The binder covered a largely helical surface of the bacterial protein GrpE, where a strip of leucine, valine, phenylalanine and methionine side chains ran between charged residues and ended at a short loop.

Target sequence: MIKKEKKSKETVQVSNTDELVRVKAQMLRALADYDNLQKRVEKDRSRIEQMALVRVVEKLIPAVDMFLKANEHVKDDGLSLAVNSLLNVLKNEGIVMIQPKEGDGFDENQHEAVEAILDDEKDGLIKEMTMSGWKLNDDYIIRPAKVRVYRKEN

Starting design, a minibinder of 66 residues: SDDDESDISLLILIARLYEILRFALIALERRGDPGGREIVREIRRVLESLEEDAEEIMERMRRRRR

Computed backbone of the complex, before any changes:
């Protein structure tokens, strides 16, 4: 009788110790899961803010192109200051032009070929840029640059 | 809140772009150059678009405070 009660008490002690280890493991896992979730939320938030900026800029790009052309022909100090201020605001937000040079390799992510010129020796190289592109940092292409490229015959 | 800070930052950017474009519009209109009418019209369209974006953001912020 006494021996059975002691054995039963020891079994309960071992069971409580195993349960404590299990609960501690569950807590550590929950803390790790919480930390991973917080990192994900921060990344998703930054991406959402970035896309809101891109949406505003996409509406501006056609007007910016026309504005830059007008500045080339109209030599007014006030207009030139406005153009330069506009370009500086865009640059500070990470919005920059894509301006490939003759002989650069064609990159389908940054460039749009609008004309192909047959040349077996220069296949895949850019002949000239016909219109600048625009990107947000190195991560997002707002509009590819339009280029003429060399292609080998099919 | 963090959402309000993001919206305020976007509003500040829109305000900067709006004021620069409005200054350019006034300068072009005062000159009266015949070739400038199409550019003036396009800048006005962009200004209206920026106004709409700003109003949407401000309304979004008001809804959060209710």
């Amino acid at each position: 009788m006494i021996k059975k009660e002691k054995k039963s008490k020891e079994t309960v002690q071992v069971s409580n110790t195993d349960e404590l280890v299990r609960v501690k493991a569950q807590m550590l896992r929950a803390l790790a899961d919480y930390d991973n979730l917080q990192k994900r939320v921060e990344k998703d938030r930054s991406r959402i803010e970035q896309m809101a900026l891109v949406r505003v800029v996409e509406k501006l790009i056609p007007a910016v192109d026309m504005f830059l052309k007008a500045n080339e022909h109209v030599k007014d100090d006030g207009l030139s200051l406005a153009v330069n201020s506009l370009l500086n605001v865009l640059k500070n937000e990470g919005i920059v032009m894509i301006q490939p040079k003759e002989g650069d390799g064609f990159d389908e992510n940054q460039h749009e070929a609008v004309e192909a010129i047959l040349d077996d020796e220069k296949d895949g190289l850019i002949k000239e840029m016909t219109m600048s592109g625009w990107k947000l940092n190195d991560d997002y292409i707002i509009r590819p640059a339009k280029v003429r490229v060399y292609r080998k015959e099919n | 809140s963090d959402d309000d800070e993001s919206d305020i930052s976007l509003l500040i950017l829109i305000a900067r772009l709006y004021e620069i474009l409005r200054f350019a519009l006034i300068a072009l209109e005062r000159r009266g150059d015949p070739g400038g009418r199409e550019i003036v019209r396009e800048i006005r369209r962009v200004l209206e678009s920026l106004e709409e974006d700003a109003e949407e953001i401000m309304e979004r912020m008001r809804r959060r405070r209710r």

Two binder helices lay against this surface. Every structure and change in affinity described here was computed, and none was measured. Each design was made by mutating the reference, the best binder so far, and was then compared with it.

## Design 1: Ile39→Leu

Ile39, in the binder's second helix, rested against the target's Met66 and Ala70. With Ile39→Leu, predicted affinity increased. Leucine kept Met66 and exchanged Ala70 for Phe67. Branching farther from the backbone probably let it reach the aromatic ring, a broader nonpolar partner than alanine. This design became the reference.

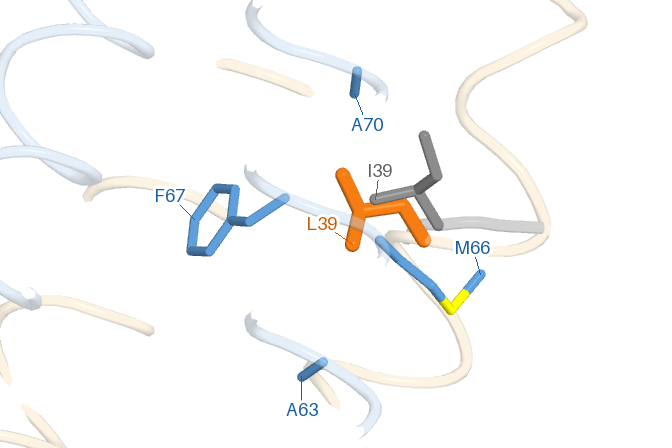
Ile39→Leu beside the target's Met66, Phe67 and Ala70, with the old side chain in gray, the new one in orange and target residues in blue. Throughout, dashed lines are the polar contacts of just the one model drawn; some don't hold up in repeat predictions, and the text doesn't count them.

## Design 2: Arg31→Tyr

Arg31, at the end of the first helix, met the target's loop, touching Val74 and forming a salt bridge with Asp76. Arg31→Tyr was predicted to impair binding severely. No reliable bound arrangement emerged, but a neutral, rigid ring could not have reproduced the charge pairing, which may explain the loss. Arginine stayed.

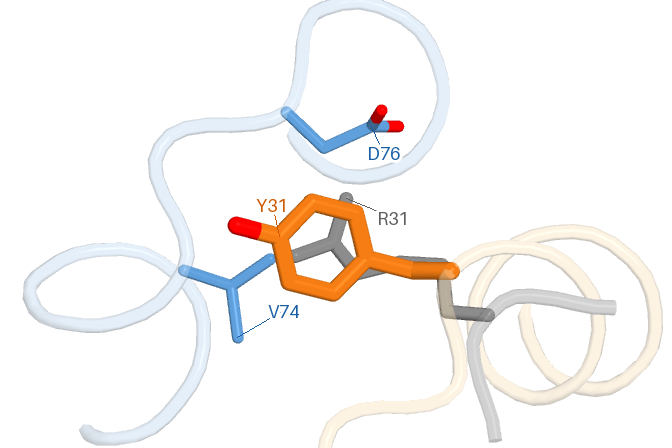
Arg31→Tyr with the target's Val74 and Asp76.

## Design 3: Leu17→Tyr

Midway along the first helix, Leu17 lay against the target's Leu60 and Val89. After Leu17→Tyr, predicted affinity was far lower, and the binder could not be placed with confidence. Tyrosine was probably too bulky for this site, and its hydroxyl would have been poorly served by nonpolar neighbors. The mutation was dropped.

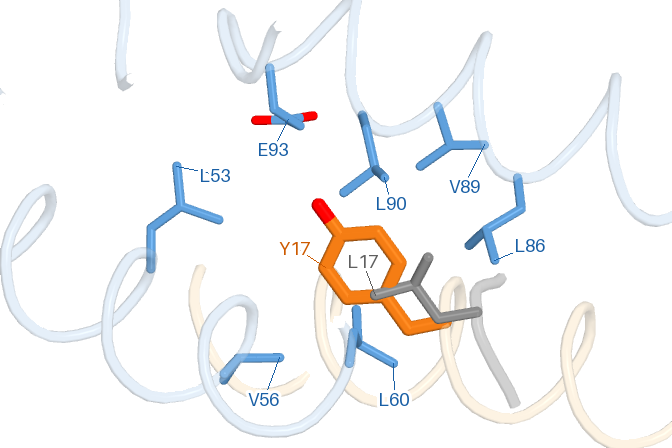
Leu17→Tyr among target residues including Leu60, Leu86 and Val89.

## Design 4: Ser6→Asp

Near the start of the first helix, Ser6 lay against the target's Glu49 and hydrogen-bonded to it. The Ser6→Asp design was expected to be a weaker binder. Aspartate still touched Glu49, but a hydrogen-bond donor had given way to a negative charge beside another negative charge. Repulsion was the likely cost, and serine was retained.

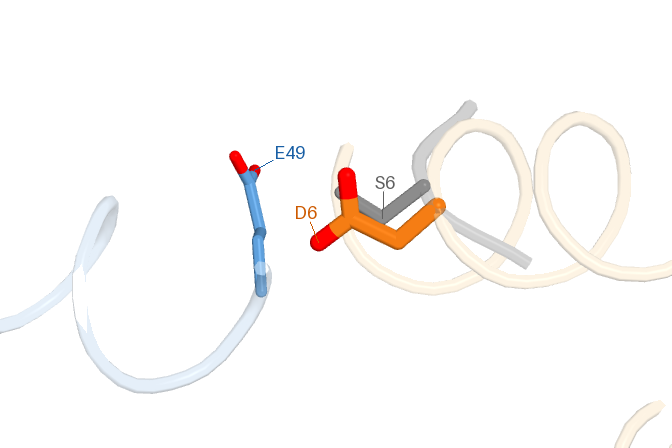
Ser6→Asp next to the target's Glu49.

## Design 5: Val40→Ile

Val40, in the second helix, had no persistent contact with GrpE. Val40→Ile produced a large increase in predicted affinity. Isoleucine made no lasting target contact either, although the binder's distant Leu10 now met the target's Val56. The contacts hardly explained so large an effect; the extra carbon may have improved packing within the binder. This design became the reference.

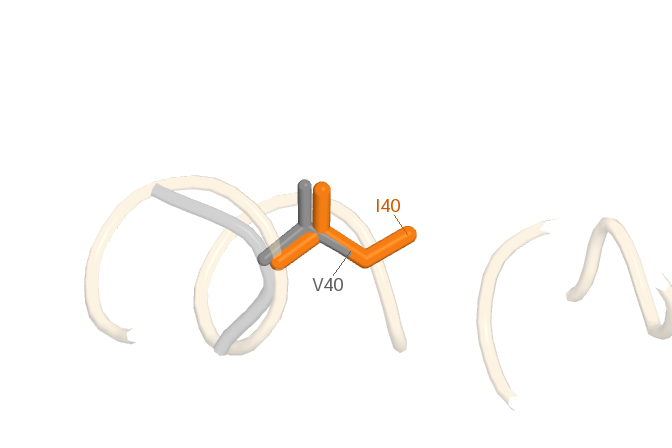
Val40→Ile, with no target residue near enough to be drawn.

## Design 6: Leu17→Tyr, Arg31→Glu, Leu50→Met

In the reference, Leu17 contacted the target's Leu60 and Val89, Arg31 touched its Val74, and Leu50 only grazed its Val56 and Leu60. Together, Leu17→Tyr, Arg31→Glu and Leu50→Met lowered predicted affinity sharply, leaving no trustworthy model of the complex. Tyr17 had been damaging alone and may have sufficed here, while Glu31 could have been repelled by the target's Asp76. The effect of Met50 could not be separated, and all three were discarded.

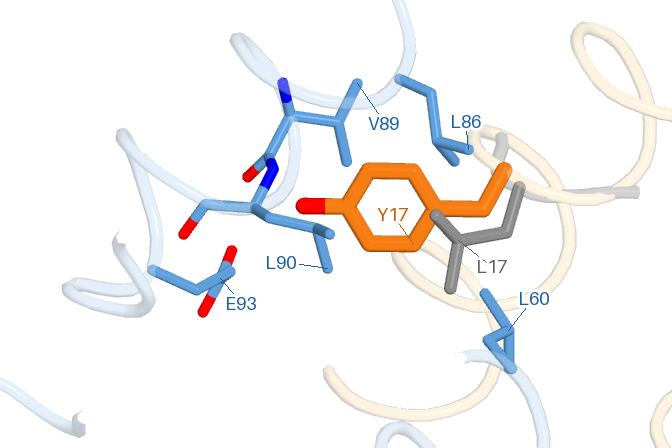
Leu17→Tyr, laid onto the earlier design's pose, near the target's Leu60, Leu86 and Val89.

## Design 7: Leu17→Ile

Leu17→Ile replaced the leucine lying against the target's Leu60 and Val89 with its isomer. Predicted affinity was essentially unchanged. Isoleucine kept Leu60 and met Leu86 in place of Val89, while the binder's Leu10 and Val46 lost their contacts with the target's Val56 and Leu60, respectively. Set beside the tyrosine result, this suggested a site that accepted different branching in an aliphatic side chain of the same size. The reference kept leucine.

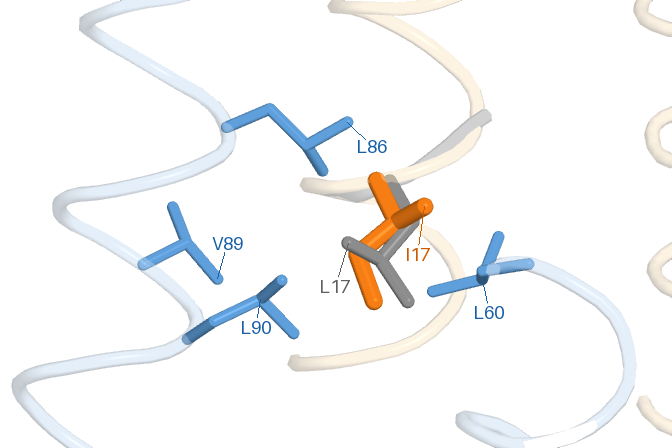
Leu17→Ile with the target's Leu60, Leu86, Val89 and Leu90.

## Design 8: Ala27→Ile, Glu38→Asp, Val46→Ala

Ala27 in the first helix touched the target's Leu79, while Glu38 and Val46 in the second touched its Met66 and Leu60, respectively. The combination of Ala27→Ile, Glu38→Asp and Val46→Ala was predicted to improve binding.

Ile27 covered the target's Gly78 as well as Leu79, Asp38 stayed on Met66, and Ala46 merely brushed Leu60 and Ala63. Elsewhere, the binder's Leu50 took up the target's Leu60 as Leu17 left it, and Asp53 gained the target's Val56 as Leu10 lost it. Both added nonpolar coverage and a resettling of the helices were plausible causes, but no mutation could be credited individually. All three entered the reference.

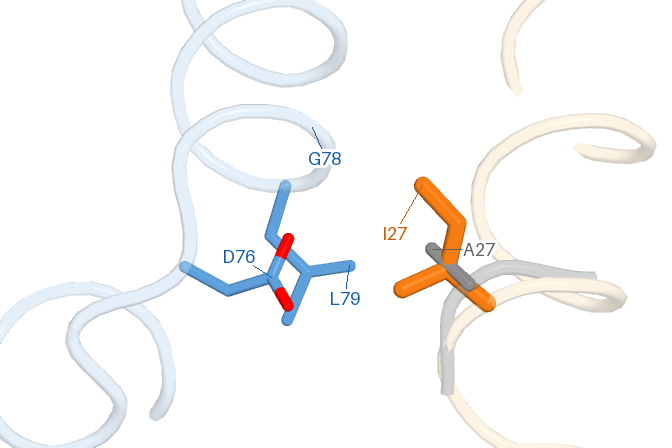
Ala27→Ile beside the target's Asp76, Gly78 and Leu79.

## Design 9: Phe23→Glu

The ring of Phe23, in the first helix, lay over the target's Gly78 and Ala82. Phe23→Glu left predicted affinity about where it was, even though glutamate held no stable contact with GrpE. The ring apparently contributed little, perhaps because it occupied an exposed edge where a charge could turn toward water. The mutation was not kept.

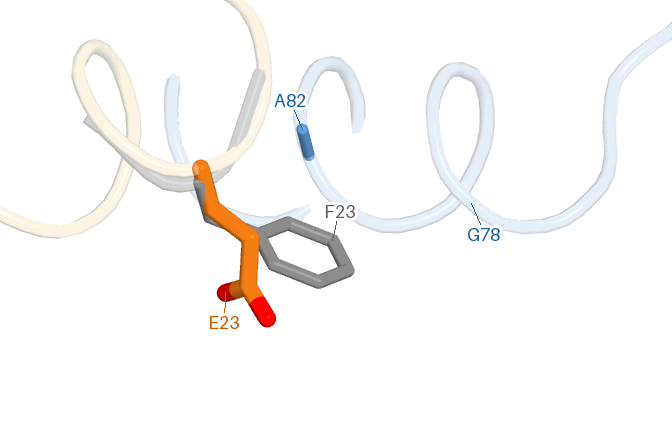
Phe23→Glu with the target's Gly78 and Ala82.

## Design 10: Gly36→Tyr

Gly36, early in the second helix, made no regular contact with the target. The Gly36→Tyr design was expected to bind about as well as the reference. Tyrosine reached the target's Val74, but the binder's Arg31 lost that same partner, so the changes may have offset each other. Contacts gained by the binder's Leu10 and Ser49, with the target's Val56 and Lys59, brought no evident benefit. Glycine remained.

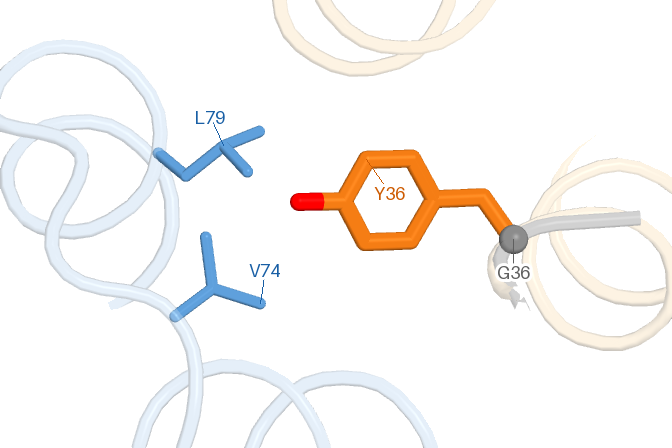
Gly36→Tyr near the target's Val74 and Leu79.

## Design 11: Asp2→Pro, Ser9→Arg, Leu10→Met

Toward the binder's N-terminus, Asp2 formed a salt bridge with the target's Arg45, Ser9 had no settled partner, and Leu10 touched the target's Leu53. Asp2→Pro, Ser9→Arg and Leu10→Met together had little effect on predicted affinity. Pro2 gave up the salt bridge, Arg9 formed another with the target's Glu49, and Met10 spanned its Ala52 and Leu53. The binder's Ile14 lost the target's Val56. Gains and losses may have balanced, and the reference stood.

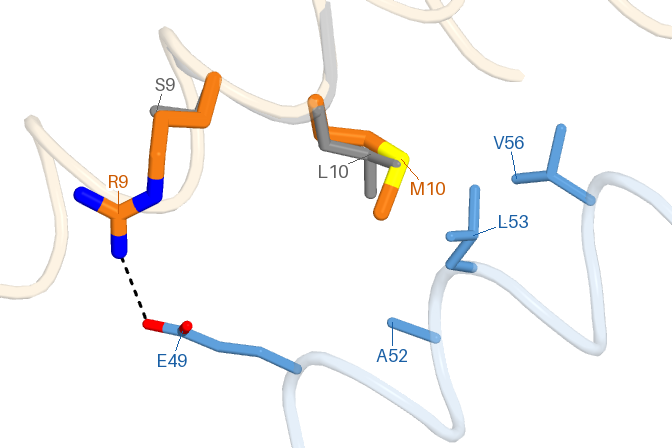
Leu10→Met and Ser9→Arg with the target's Glu49, Ala52, Leu53 and Val56.

## Design 12: Leu21→Ile

Leu21, in the first helix, was by now only in faint contact with the target's Leu86. Predicted affinity held steady with Leu21→Ile. Isoleucine grazed the target's Leu60 instead, and the binder's Ile27, Asp38 and Leu39 lost contacts with the target's Leu79, Met66 and Phe67, respectively. The contacts did not explain why these losses cost so little. Leucine was retained.

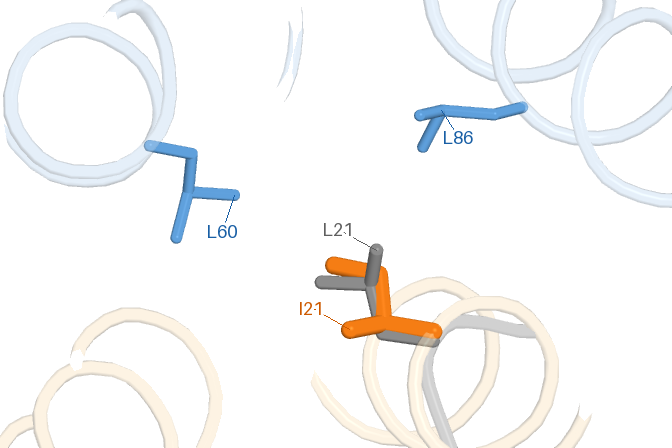
Leu21→Ile with the target's Leu60 and Leu86.

## Design 13: Leu10→Met

Leu10→Met was next made alone, at the position facing the target's Leu53. Predicted affinity was neither appreciably higher nor lower. Methionine again added the target's Ala52, but the binder lost its Asp2 salt bridge, its Ser6 hydrogen bond and a contact between Leu13 and the target's Leu53. The longer chain may have nudged this end of the helix, trading contacts without net gain. It was not carried forward.

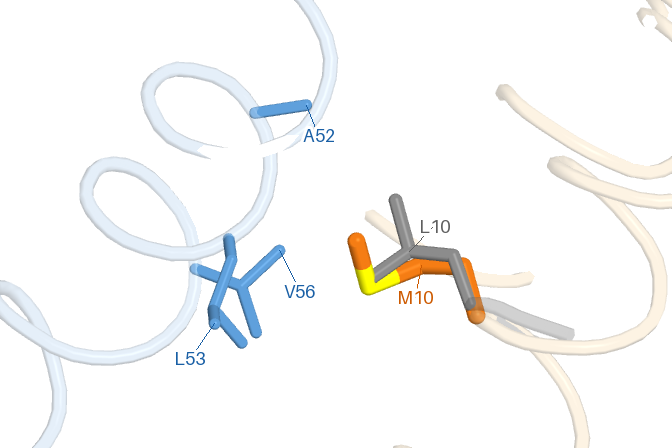
Leu10→Met beside the target's Ala52, Leu53 and Val56.

## Design 14: Arg16→Glu, Leu21→Glu, Glu42→Gln

Arg16 and Leu21 lightly touched the target's Val89 and Leu86, respectively, and Glu42 in the second helix lay against its Ala63 and Met66. With Arg16→Glu, Leu21→Glu and Glu42→Gln, the design was expected to be a much weaker binder. Its position on GrpE was too uncertain for contacts to be assigned. Placing charged Glu21 in nonpolar surroundings was a plausible cause, although the other mutations could not be cleared. None was adopted.

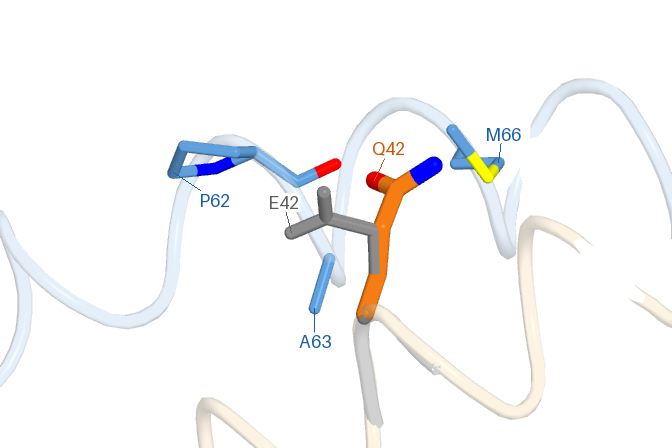
Glu42→Gln, laid onto the earlier design's pose, with the target's Pro62, Ala63 and Met66.

## Design 15: Ile27→Ser, Glu42→Lys, Asp53→Glu

Ile27 covered the target's Gly78 and Leu79, Glu42 met its Ala63 and Met66, and Asp53 touched its Val56 while pairing with Lys59. Predicted affinity decreased greatly with Ile27→Ser, Glu42→Lys and Asp53→Glu.

Ser27 scarcely reached Leu79, Lys42 kept the same neighbors, and Glu53 stayed on Val56 but moved its salt bridge to the target's Arg55. Among other shifts, the binder's Leu10 and Leu13 both left the target's Leu53. Lost nonpolar coverage, the charge reversal or the altered pairing could each have contributed, so the reference kept all three of its residues.

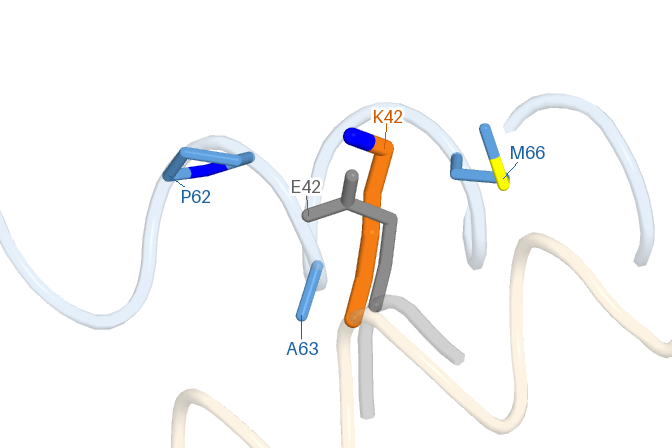
Glu42→Lys with the target's Pro62, Ala63 and Met66.

## Design 16: Leu28→Ile

Leu28, late in the first helix, rested on the target's Leu79. Leu28→Ile made no clear difference to predicted affinity. Isoleucine preserved that contact, although the binder's Phe23 slipped off the target's Gly78. Either aliphatic shape seemed adequate, and leucine stayed.

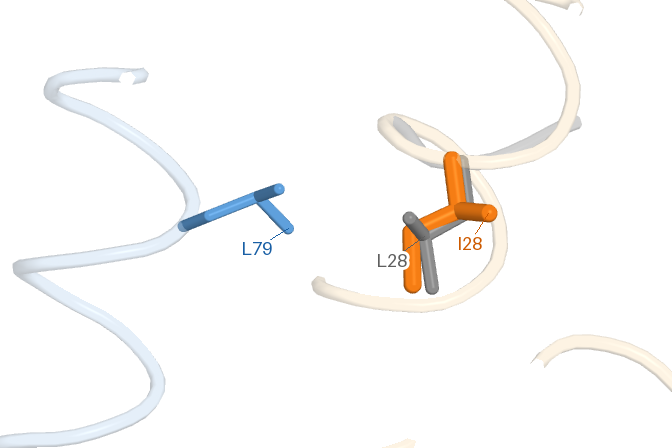
Leu28→Ile against the target's Leu79.

## Design 17: Asp33→Glu

Asp33, in the loop joining the binder's helices, just brushed the target's Val74. After Asp33→Glu, predicted affinity was much the same. Glutamate found no lasting partner, and the salt bridge between the binder's Asp2 and the target's Arg45 disappeared. Both interactions were probably peripheral. The reference was unchanged.

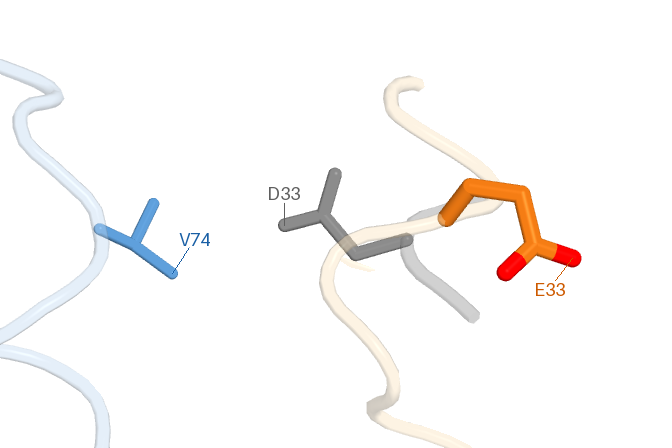
Asp33→Glu near the target's Val74.

## Design 18: Glu29→Val

Glu29, in the first helix, had no sustained contact with GrpE. Glu29→Val was predicted to leave binding largely unaltered. Valine also stayed clear of the target, probably explaining the tolerance, and the binder's Asp2 again lost its salt bridge without apparent cost. The mutation was not retained.

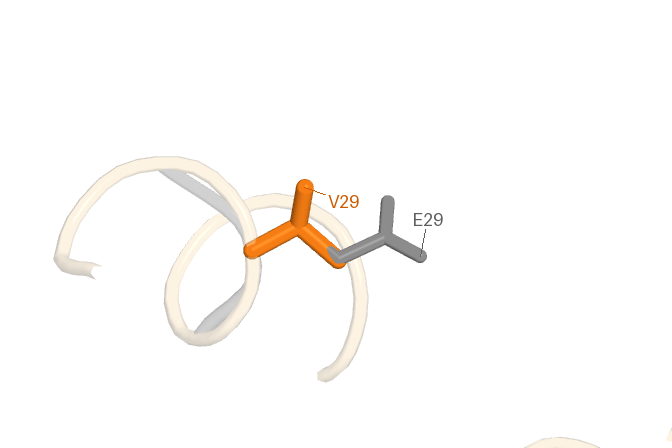
Glu29→Val, with no target residue within drawing range.

## What this surface favored

Design 8 was the best overall, with a predicted affinity far higher than that of the starting design and a confidently modelled interface. It carried Ala27→Ile, Glu38→Asp, Ile39→Leu, Val40→Ile and Val46→Ala.

Final sequence: SDDDESDISLLILIARLYEILRFALIILERRGDPGGRDLIREIRRALESLEEDAEEIMERMRRRRR

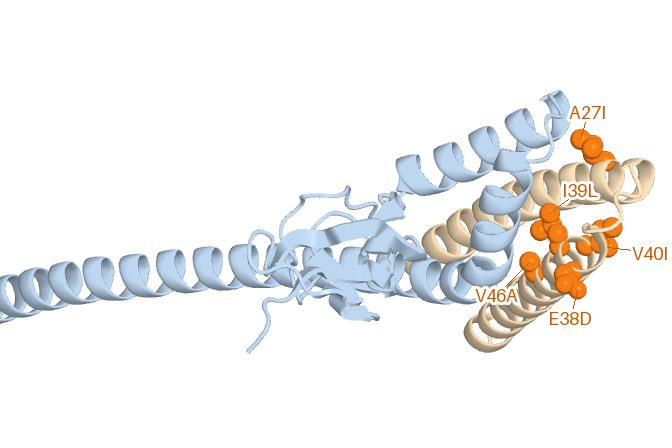
The whole final complex, with the target in pale blue, the binder in pale orange and side chains that differ from the start as orange spheres.

The predictions favored aliphatic side chains along the target's nonpolar strip: leucine or isoleucine at binder position 17, near the target's Leu60 and Val89; leucine at 39, against its Met66 and Phe67; and leucine or isoleucine at 28, against its Leu79. Isoleucine at 27 and a nonpolar residue at 21 also appeared suitable, though the case for them rested on combined mutations. The binder's Ile20 and Ala24 contacted the strip but were never varied. Away from direct contact, isoleucine was strongly preferred to valine at 40.

At the margins, the predictions favored arginine at binder position 31, facing the target's Asp76, and serine at 6, facing its Glu49. The binder's Asp53 paired with the target's Lys59 but was never tested alone, whereas the Asp2 salt bridge and Phe23 ring seemed dispensable. The clearest things to avoid were tyrosine at binder positions 17 and 31 and a negative charge beside the target's Glu49.